Client: My target is a PsbP C-terminal domain-containing protein from Mesangiospermae: MESFGKVEEFAETLVSGLDRSWQRPAGVAAKLISCKSSNGFYNIEYTLQKPGESCRHIFSKIGMANNGYYNRLFTVTGQFMEEETDKYSSSVQKTVSSFKFT

The starting nanobody is: QVQLQESGGGLVQAGGSLRLSCAASGSDHFILGMGWYRQAPGKQRELVAAINFLGGEKYANSVKGRFTISRDNAANTVYLQMNSLKPEDTAVYYCNVLALSGGYEFNYYWGQGTQVTVSS

Modelled complex:
């Protein structure tokens, strides 16, 4: 992950890019909620609102692996609709945060 | 869906230069990284060079100092300048793109490849 800079810069640039992508549908809005770098992973929490849809709440755990030939991003992403936060937020966050390389 | 259009391959004498291009197009995507892999007959496909959306660059040791990756952010296009080419650089070169699609789905996309042949 170090080639992607600090987790705050990565997360802010990624979420801003979702809001300002030149090819995205009009009216898309994204908001960064939190970010943390831990054990070689970036952990990012954000919301995504598309026109005509419920707001999505998203947890992504992002890591990089290299085997001498390939440099690959590995991701685990969990999401739920924002109105379902009380029901799903804890379990989705726990599941996503448990991802590790073995 | 991201579509990749590669160009710039061909036949060149040892010591010569080539410039590869790869343009990415599509809707509802944000490109996190672009790069080049190569595969010679009987060998594994290997990373040559990559550049990410924050400007971080990575090179295979065998090409450092000879190859330069660059990106045109406005055109979603990546370039590979290949100088001082050697016969061992002969391979099919593949464009590779990492994108966040739909705002939450990370996907890799691959070009069809372009042949680079370096004659002695």

How does it sit?

Consultant: Every structure and outcome here reflects a computed view of the interface rather than a measurement. Numbering is sequential along each chain, not by antibody convention. Binder F30, L32, F53, L54 and L100 cover a helical patch including target F4, F10, L14 and L18. Binder L98, F106 and Y108 meet target L73 on a strand, while the framework rests against target loop residues Y69 and Y70.

Client: What do the binder edits G26L, G102F, G103A and Y108R do?

Consultant: G26 grazes target Q23, the G102 and G103 backbones hydrogen-bond to target K50 and Y46, and Y108 bonds to target L73's backbone. Predicted affinity decreases sharply, leaving no reliable pose. Replacing glycines may distort CDR3, though no edit is isolated.

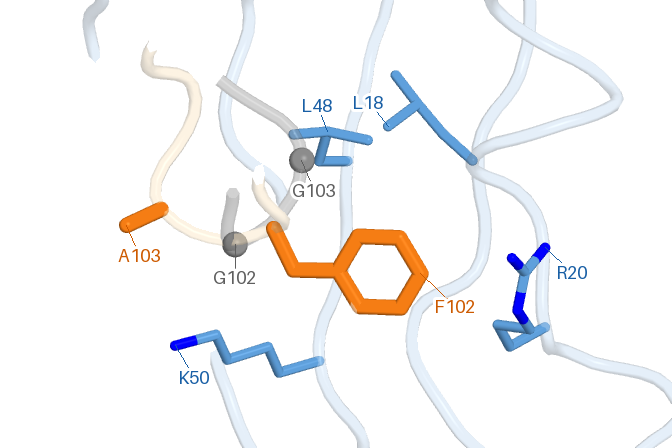
G102F and G103A near target L48 and K50, with old side chains gray, new ones orange and target residues blue. Dashes in these pictures mark polar contacts in a single prediction; a bond that most other predictions lack is treated as absent in the text.

Client: And S27F with L98H?

Consultant: S27's backbone bonds to target Q23, and L98 touches target L73. The calculation strongly disfavors this candidate and cannot place it reliably. Polar histidine may suit that leucine poorly.

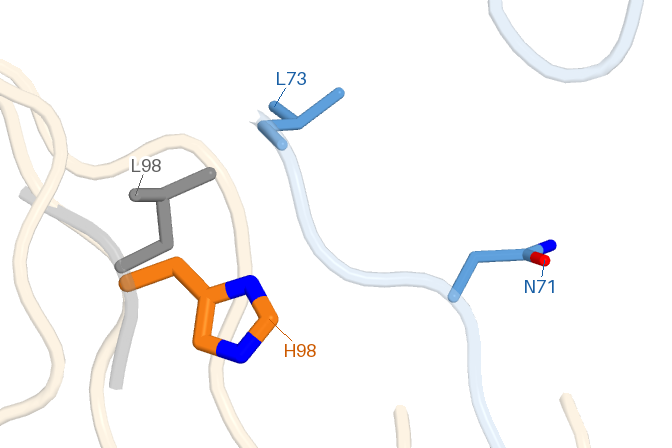
L98H beside target N71 and L73.

Client: What about F53S and L100W?

Consultant: F53 covers target F4, F10, T13 and L14, while L100 meets target L14 and L18. The predicted loss is large and the pose uncertain. Tryptophan may be too bulky against the helix.

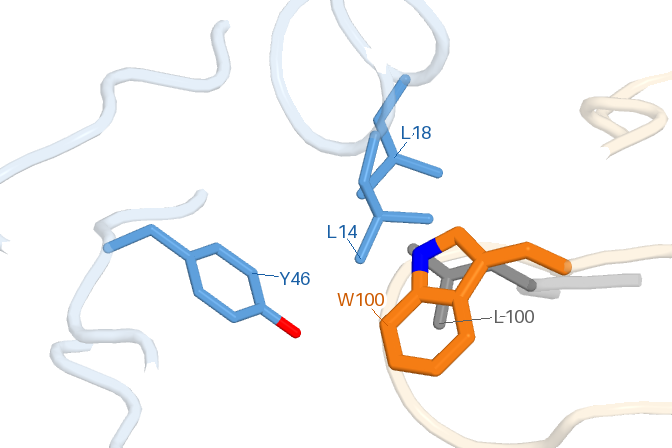
L100W with target L14, L18 and Y46.

Client: L98P with G102A?

Consultant: L98 contacts target L73, and G102 bonds to target K50. Predicted affinity decreases steeply, with no dependable placement. Proline, lacking a backbone NH, may disrupt the base of CDR3.

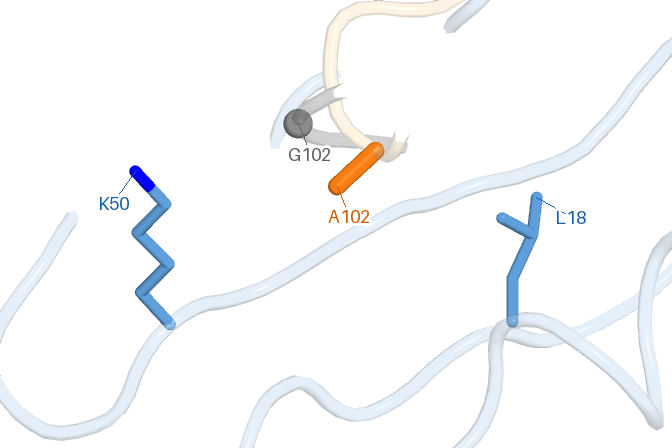
G102A near target L18 and K50.

Client: How about L32I, L54R, K58N and L100I?

Consultant: L32 touches target F10 and L14; L54, target F4, E9, F10 and T13; and L100, target L14 and L18. K58 skims target N66 and N71. Predicted affinity increases, making this the running best.

The pose shifts: I32 keeps target F10, I100 keeps both leucines, R54 lies against target E12 and T13, and N58 bonds to target S3's backbone. Binder L47 and A50 also reach target S3, while binder D28 loses its salt bridge to target K50. Arginine plausibly suits the acidic helix, but the credit is shared.

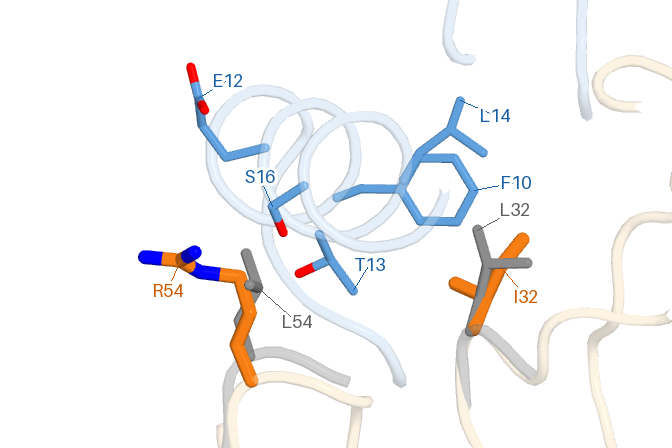
L54R and L32I near target F10, E12 and T13, with the old binder overlaid on the new pose.

Client: From there, G33P and L98M?

Consultant: G33 grazes target F4, and L98 now nestles against target F4, F10 and L73. A large predicted loss follows, without a trustworthy pose. Proline may strain CDR1, or methionine may fit that cluster poorly.

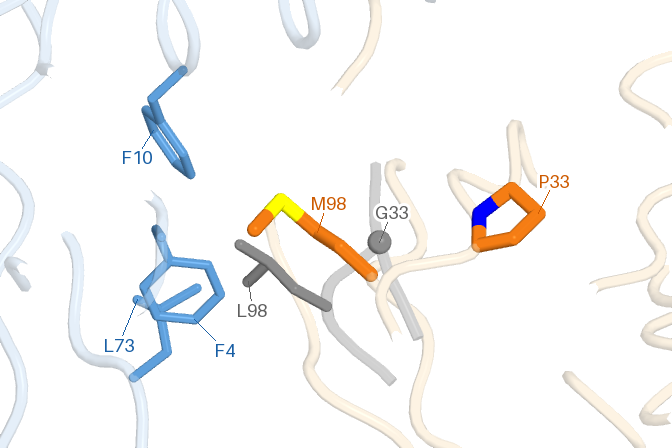
L98M and G33P with target F4, F10 and L73.

Client: F30L plus N107D?

Consultant: F30 rests on target G17, and N107 brushes target L73. The calculation heavily disfavors the pair, leaving placement unresolved. A flat ring may cover the helix at glycine better than leucine does.

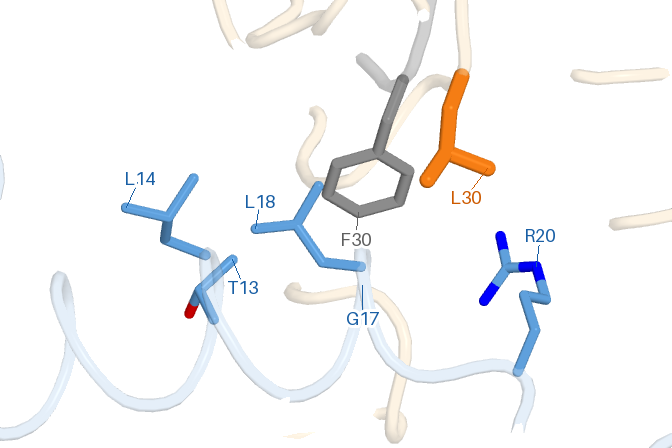
F30L near target T13, L14 and G17.

Client: What happens with I32Y and R54K?

Consultant: I32 meets target F10, and R54 meets target E12 and T13. Predicted affinity decreases greatly. Y32 adds contacts, including a bond to target F10's backbone, but K54 only grazes target T13, and binder I100 loses target L18. The larger ring may displace neighboring contacts.

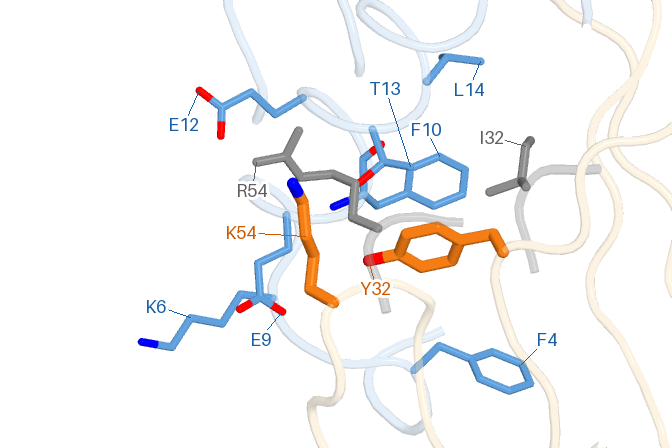
I32Y and R54K with target E9, F10, E12 and T13.

Client: F53S with Y108M?

Consultant: F53 now only skims target T13 and G17, while Y108 contacts target M64, N71, R72 and L73. The calculation favors this candidate, which becomes the running best. S53 grazes target T13, and M108 keeps target M64 and L73, perhaps suiting these nonpolar residues through its flexibility. The earlier shift may have made F53's ring dispensable.

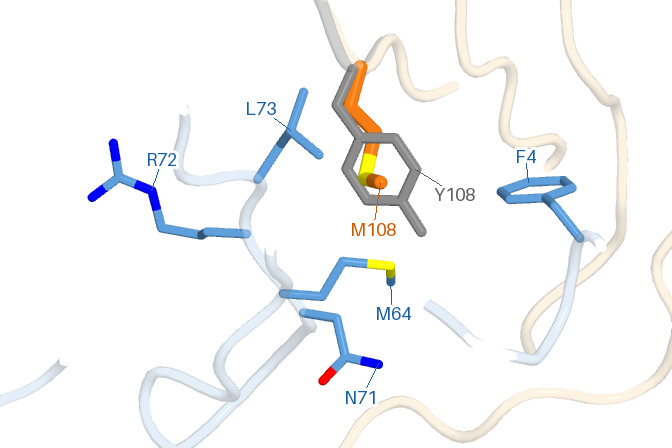
Y108M beside target M64, N71, R72 and L73.

Client: M34L and I51V?

Consultant: Both original residues lightly touch target F4. There is a predicted loss. Neither replacement holds a contact, and binder A50 loses target S3 and F4, suggesting that these residues support the binding surface from within.

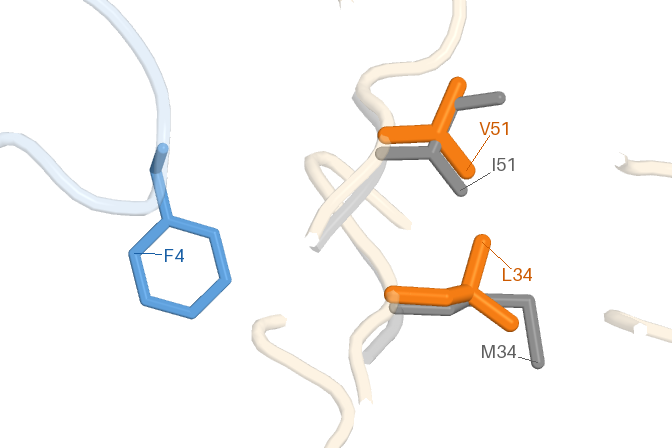
M34L and I51V near target F4.

Client: N52K together with L98Y?

Consultant: N52 hydrogen-bonds to target E9 and F4's backbone; L98 meets target F4, F10 and L73. Predicted affinity decreases markedly, and no credible pose emerges. Lysine may break those bonds, and tyrosine may crowd the cluster.

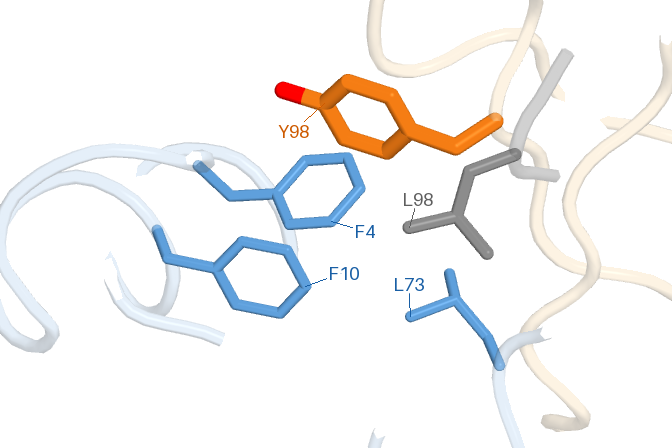
L98Y among target F4, F10 and L73.

Client: How do N58Q and F106I fare?

Consultant: N58 touches target S3, and F106 spans target F10, L14, I62 and T75. The predicted loss is large. Q58 bonds to target S3's backbone, but I106 exchanges target F10 and T75 for L73. Isoleucine probably bridges helix and sheet less well.

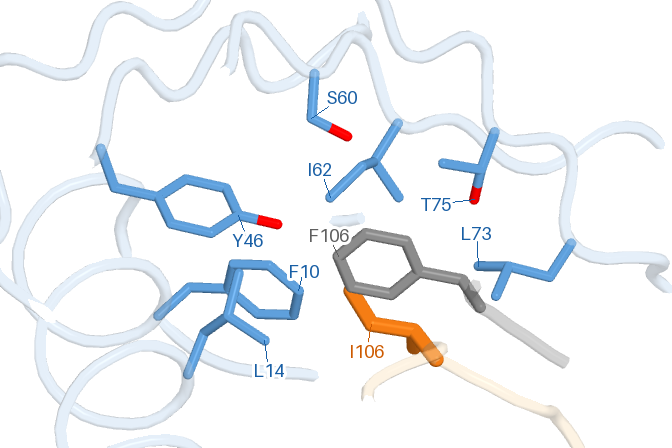
F106I with target F10, L14, I62, L73 and T75.

Client: S53Q, L98V, G103Y and M108S?

Consultant: S53 grazes target T13, L98 occupies its cluster, G103 bonds to target Y46, and M108 touches target M64 and L73. This candidate is strongly disfavored by the calculation. Y103 adds target V28 and L48, but V98 retains only target F4 and S108 loses target M64. The shorter side chains probably leave gaps.

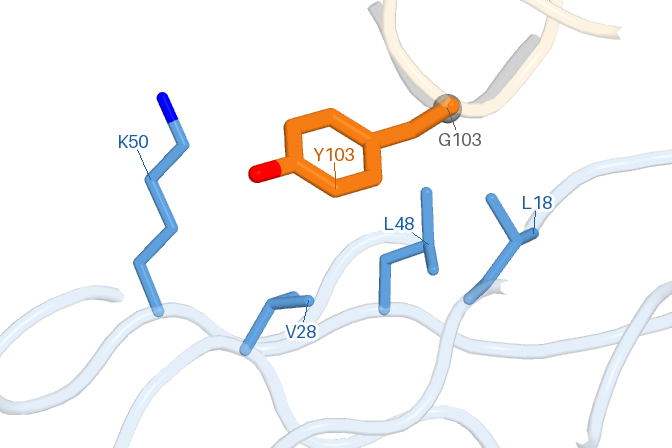
G103Y near target V28 and L48.

Client: M34G with G102S?

Consultant: M34 brushes target F4, and G102 now has no persistent partner. Predicted affinity decreases sharply, with the pose undetermined. Contacts don't explain it, though removing methionine could hollow the nanobody's core.

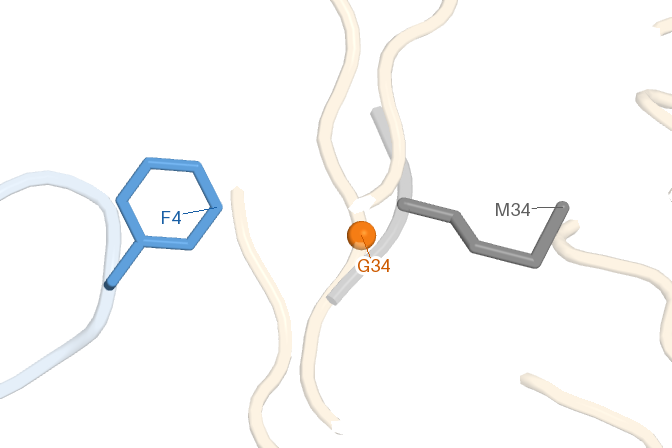
M34G beside target F4.

Client: And L98F with G103D?

Consultant: L98 contacts target F4, F10 and L73, while G103 bonds to target Y46. The result is a large predicted loss. F98 keeps those partners, but D103 disengages and binder Y104 loses target I58. Extra bulk may push CDR3 out of position.

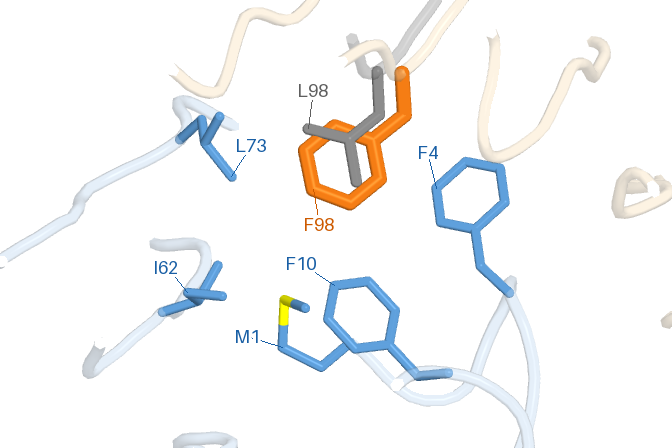
L98F among target F4, F10 and L73.

Client: What of S53D, N96Y, I100L and G103S?

Consultant: S53 and N96 graze target T13 and F4 respectively, I100 touches target L14 and L18, and G103 bonds to target Y46. The calculation strongly disfavors the set and offers no reliable pose. Aspartate near the acidic helix is one possible cause.

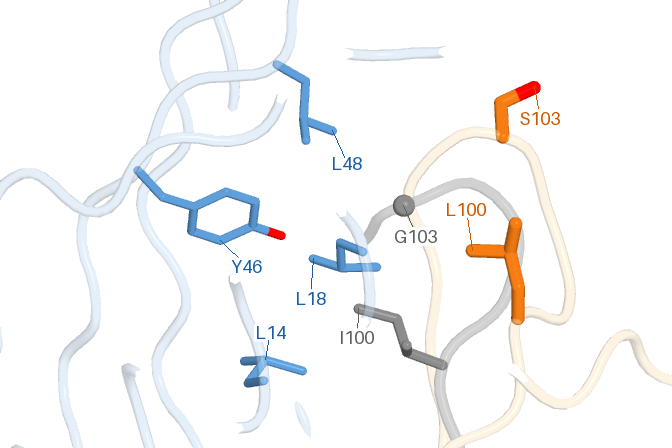
I100L and G103S with target L14, L18 and Y46.

Client: I100L paired with G103D?

Consultant: Again, the old partners are target L14, L18 and Y46. Predicted affinity decreases. Those contacts survive, and D103 even forms a salt bridge with target R56, although binder A50 loses target F4. The contacts give no clear explanation.

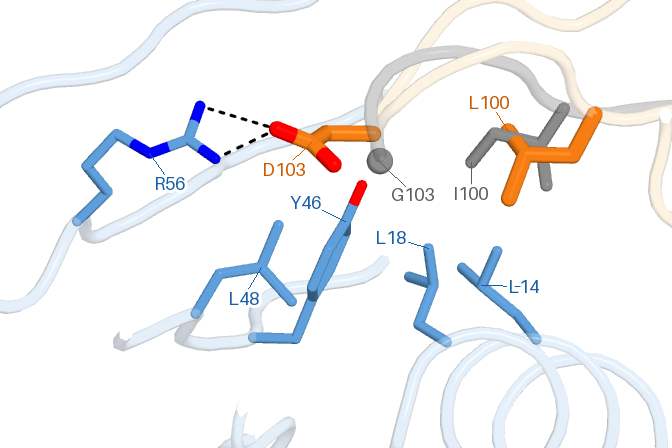
G103D and I100L near target L14, L18, Y46 and R56.

Client: F30P and Y104I?

Consultant: F30 lies on target G17, and Y104 on target I58. A steep predicted loss results. Both contacts persist and I104 adds target T77, but binder N52 loses its bond to target E9. Proline may reshape CDR1 and disturb neighboring CDR2.

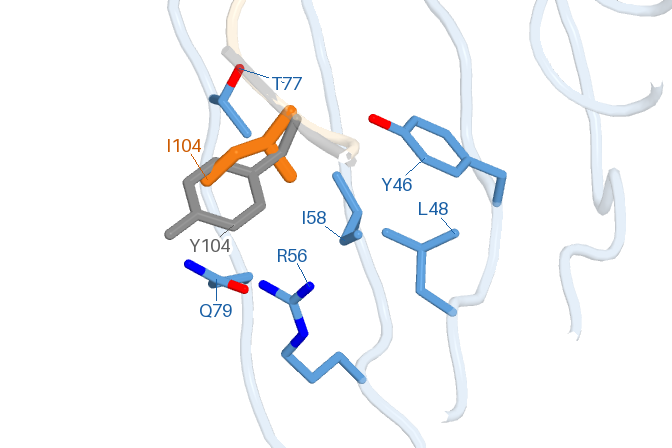
Y104I beside target I58 and T77.

Client: G33L with E57I?

Consultant: G33 skims target F4, and E57 has no stable contact. This brings a predicted gain and a new running best. L33 sits against target F4, plausibly filling a gap, while binder Y37 bonds to target S3 and binder R54 forms a salt bridge with target E9. I57 has no steady partner, but removing a negative charge could also help.

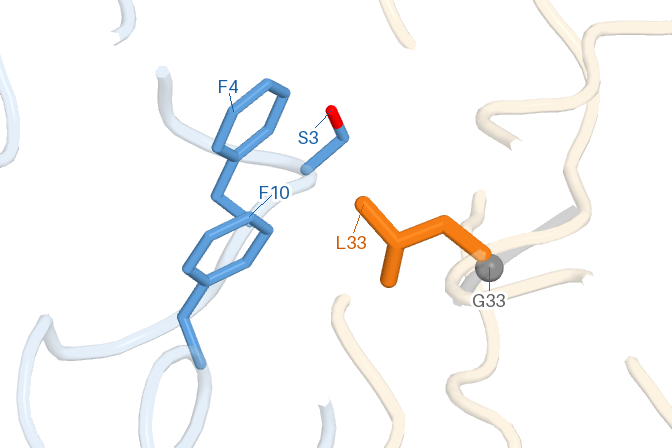
G33L near target S3, F4 and F10.

Client: Which design is best overall?

Consultant: That candidate, with a large predicted gain over the start. It carries L32I, G33L, F53S, L54R, E57I, K58N, L100I and Y108M: QVQLQESGGGLVQAGGSLRLSCAASGSDHFIILMGWYRQAPGKQRELVAAINSRGGINYANSVKGRFTISRDNAANTVYLQMNSLKPEDTAVYYCNVLAISGGYEFNMYWGQGTQVTVSS

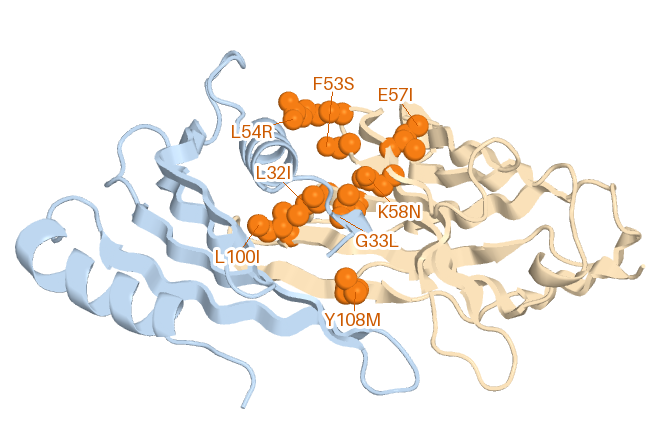
The final complex, target pale blue and binder pale orange, with side chains differing from the start as orange spheres.

Client: So what does this target want from a binder?

Consultant: The predictions favor closely fitted nonpolar side chains across its helices and sheet: binder L33 and L98 on target F4, binder I32 and I100 along target F10, L14 and L18, and binder M108 on target M64 and L73. Aromatic binder F106 bridges target L14 to I62 and T75, and binder F30 covers target G17.

Around these, they favor polar partners for target E9 and T13, supplied by binder N52 and positively charged R54, and glycine at binder position 103, whose backbone bonds to target Y46.

They disfavor candidates that replace binder L98 or M34, put proline in the loops, or remove the rings of binder F30, Y104 or F106. Because edits come in groups, these preferences are inferences. Added contacts alone do not ensure a predicted gain, especially when existing ones are lost.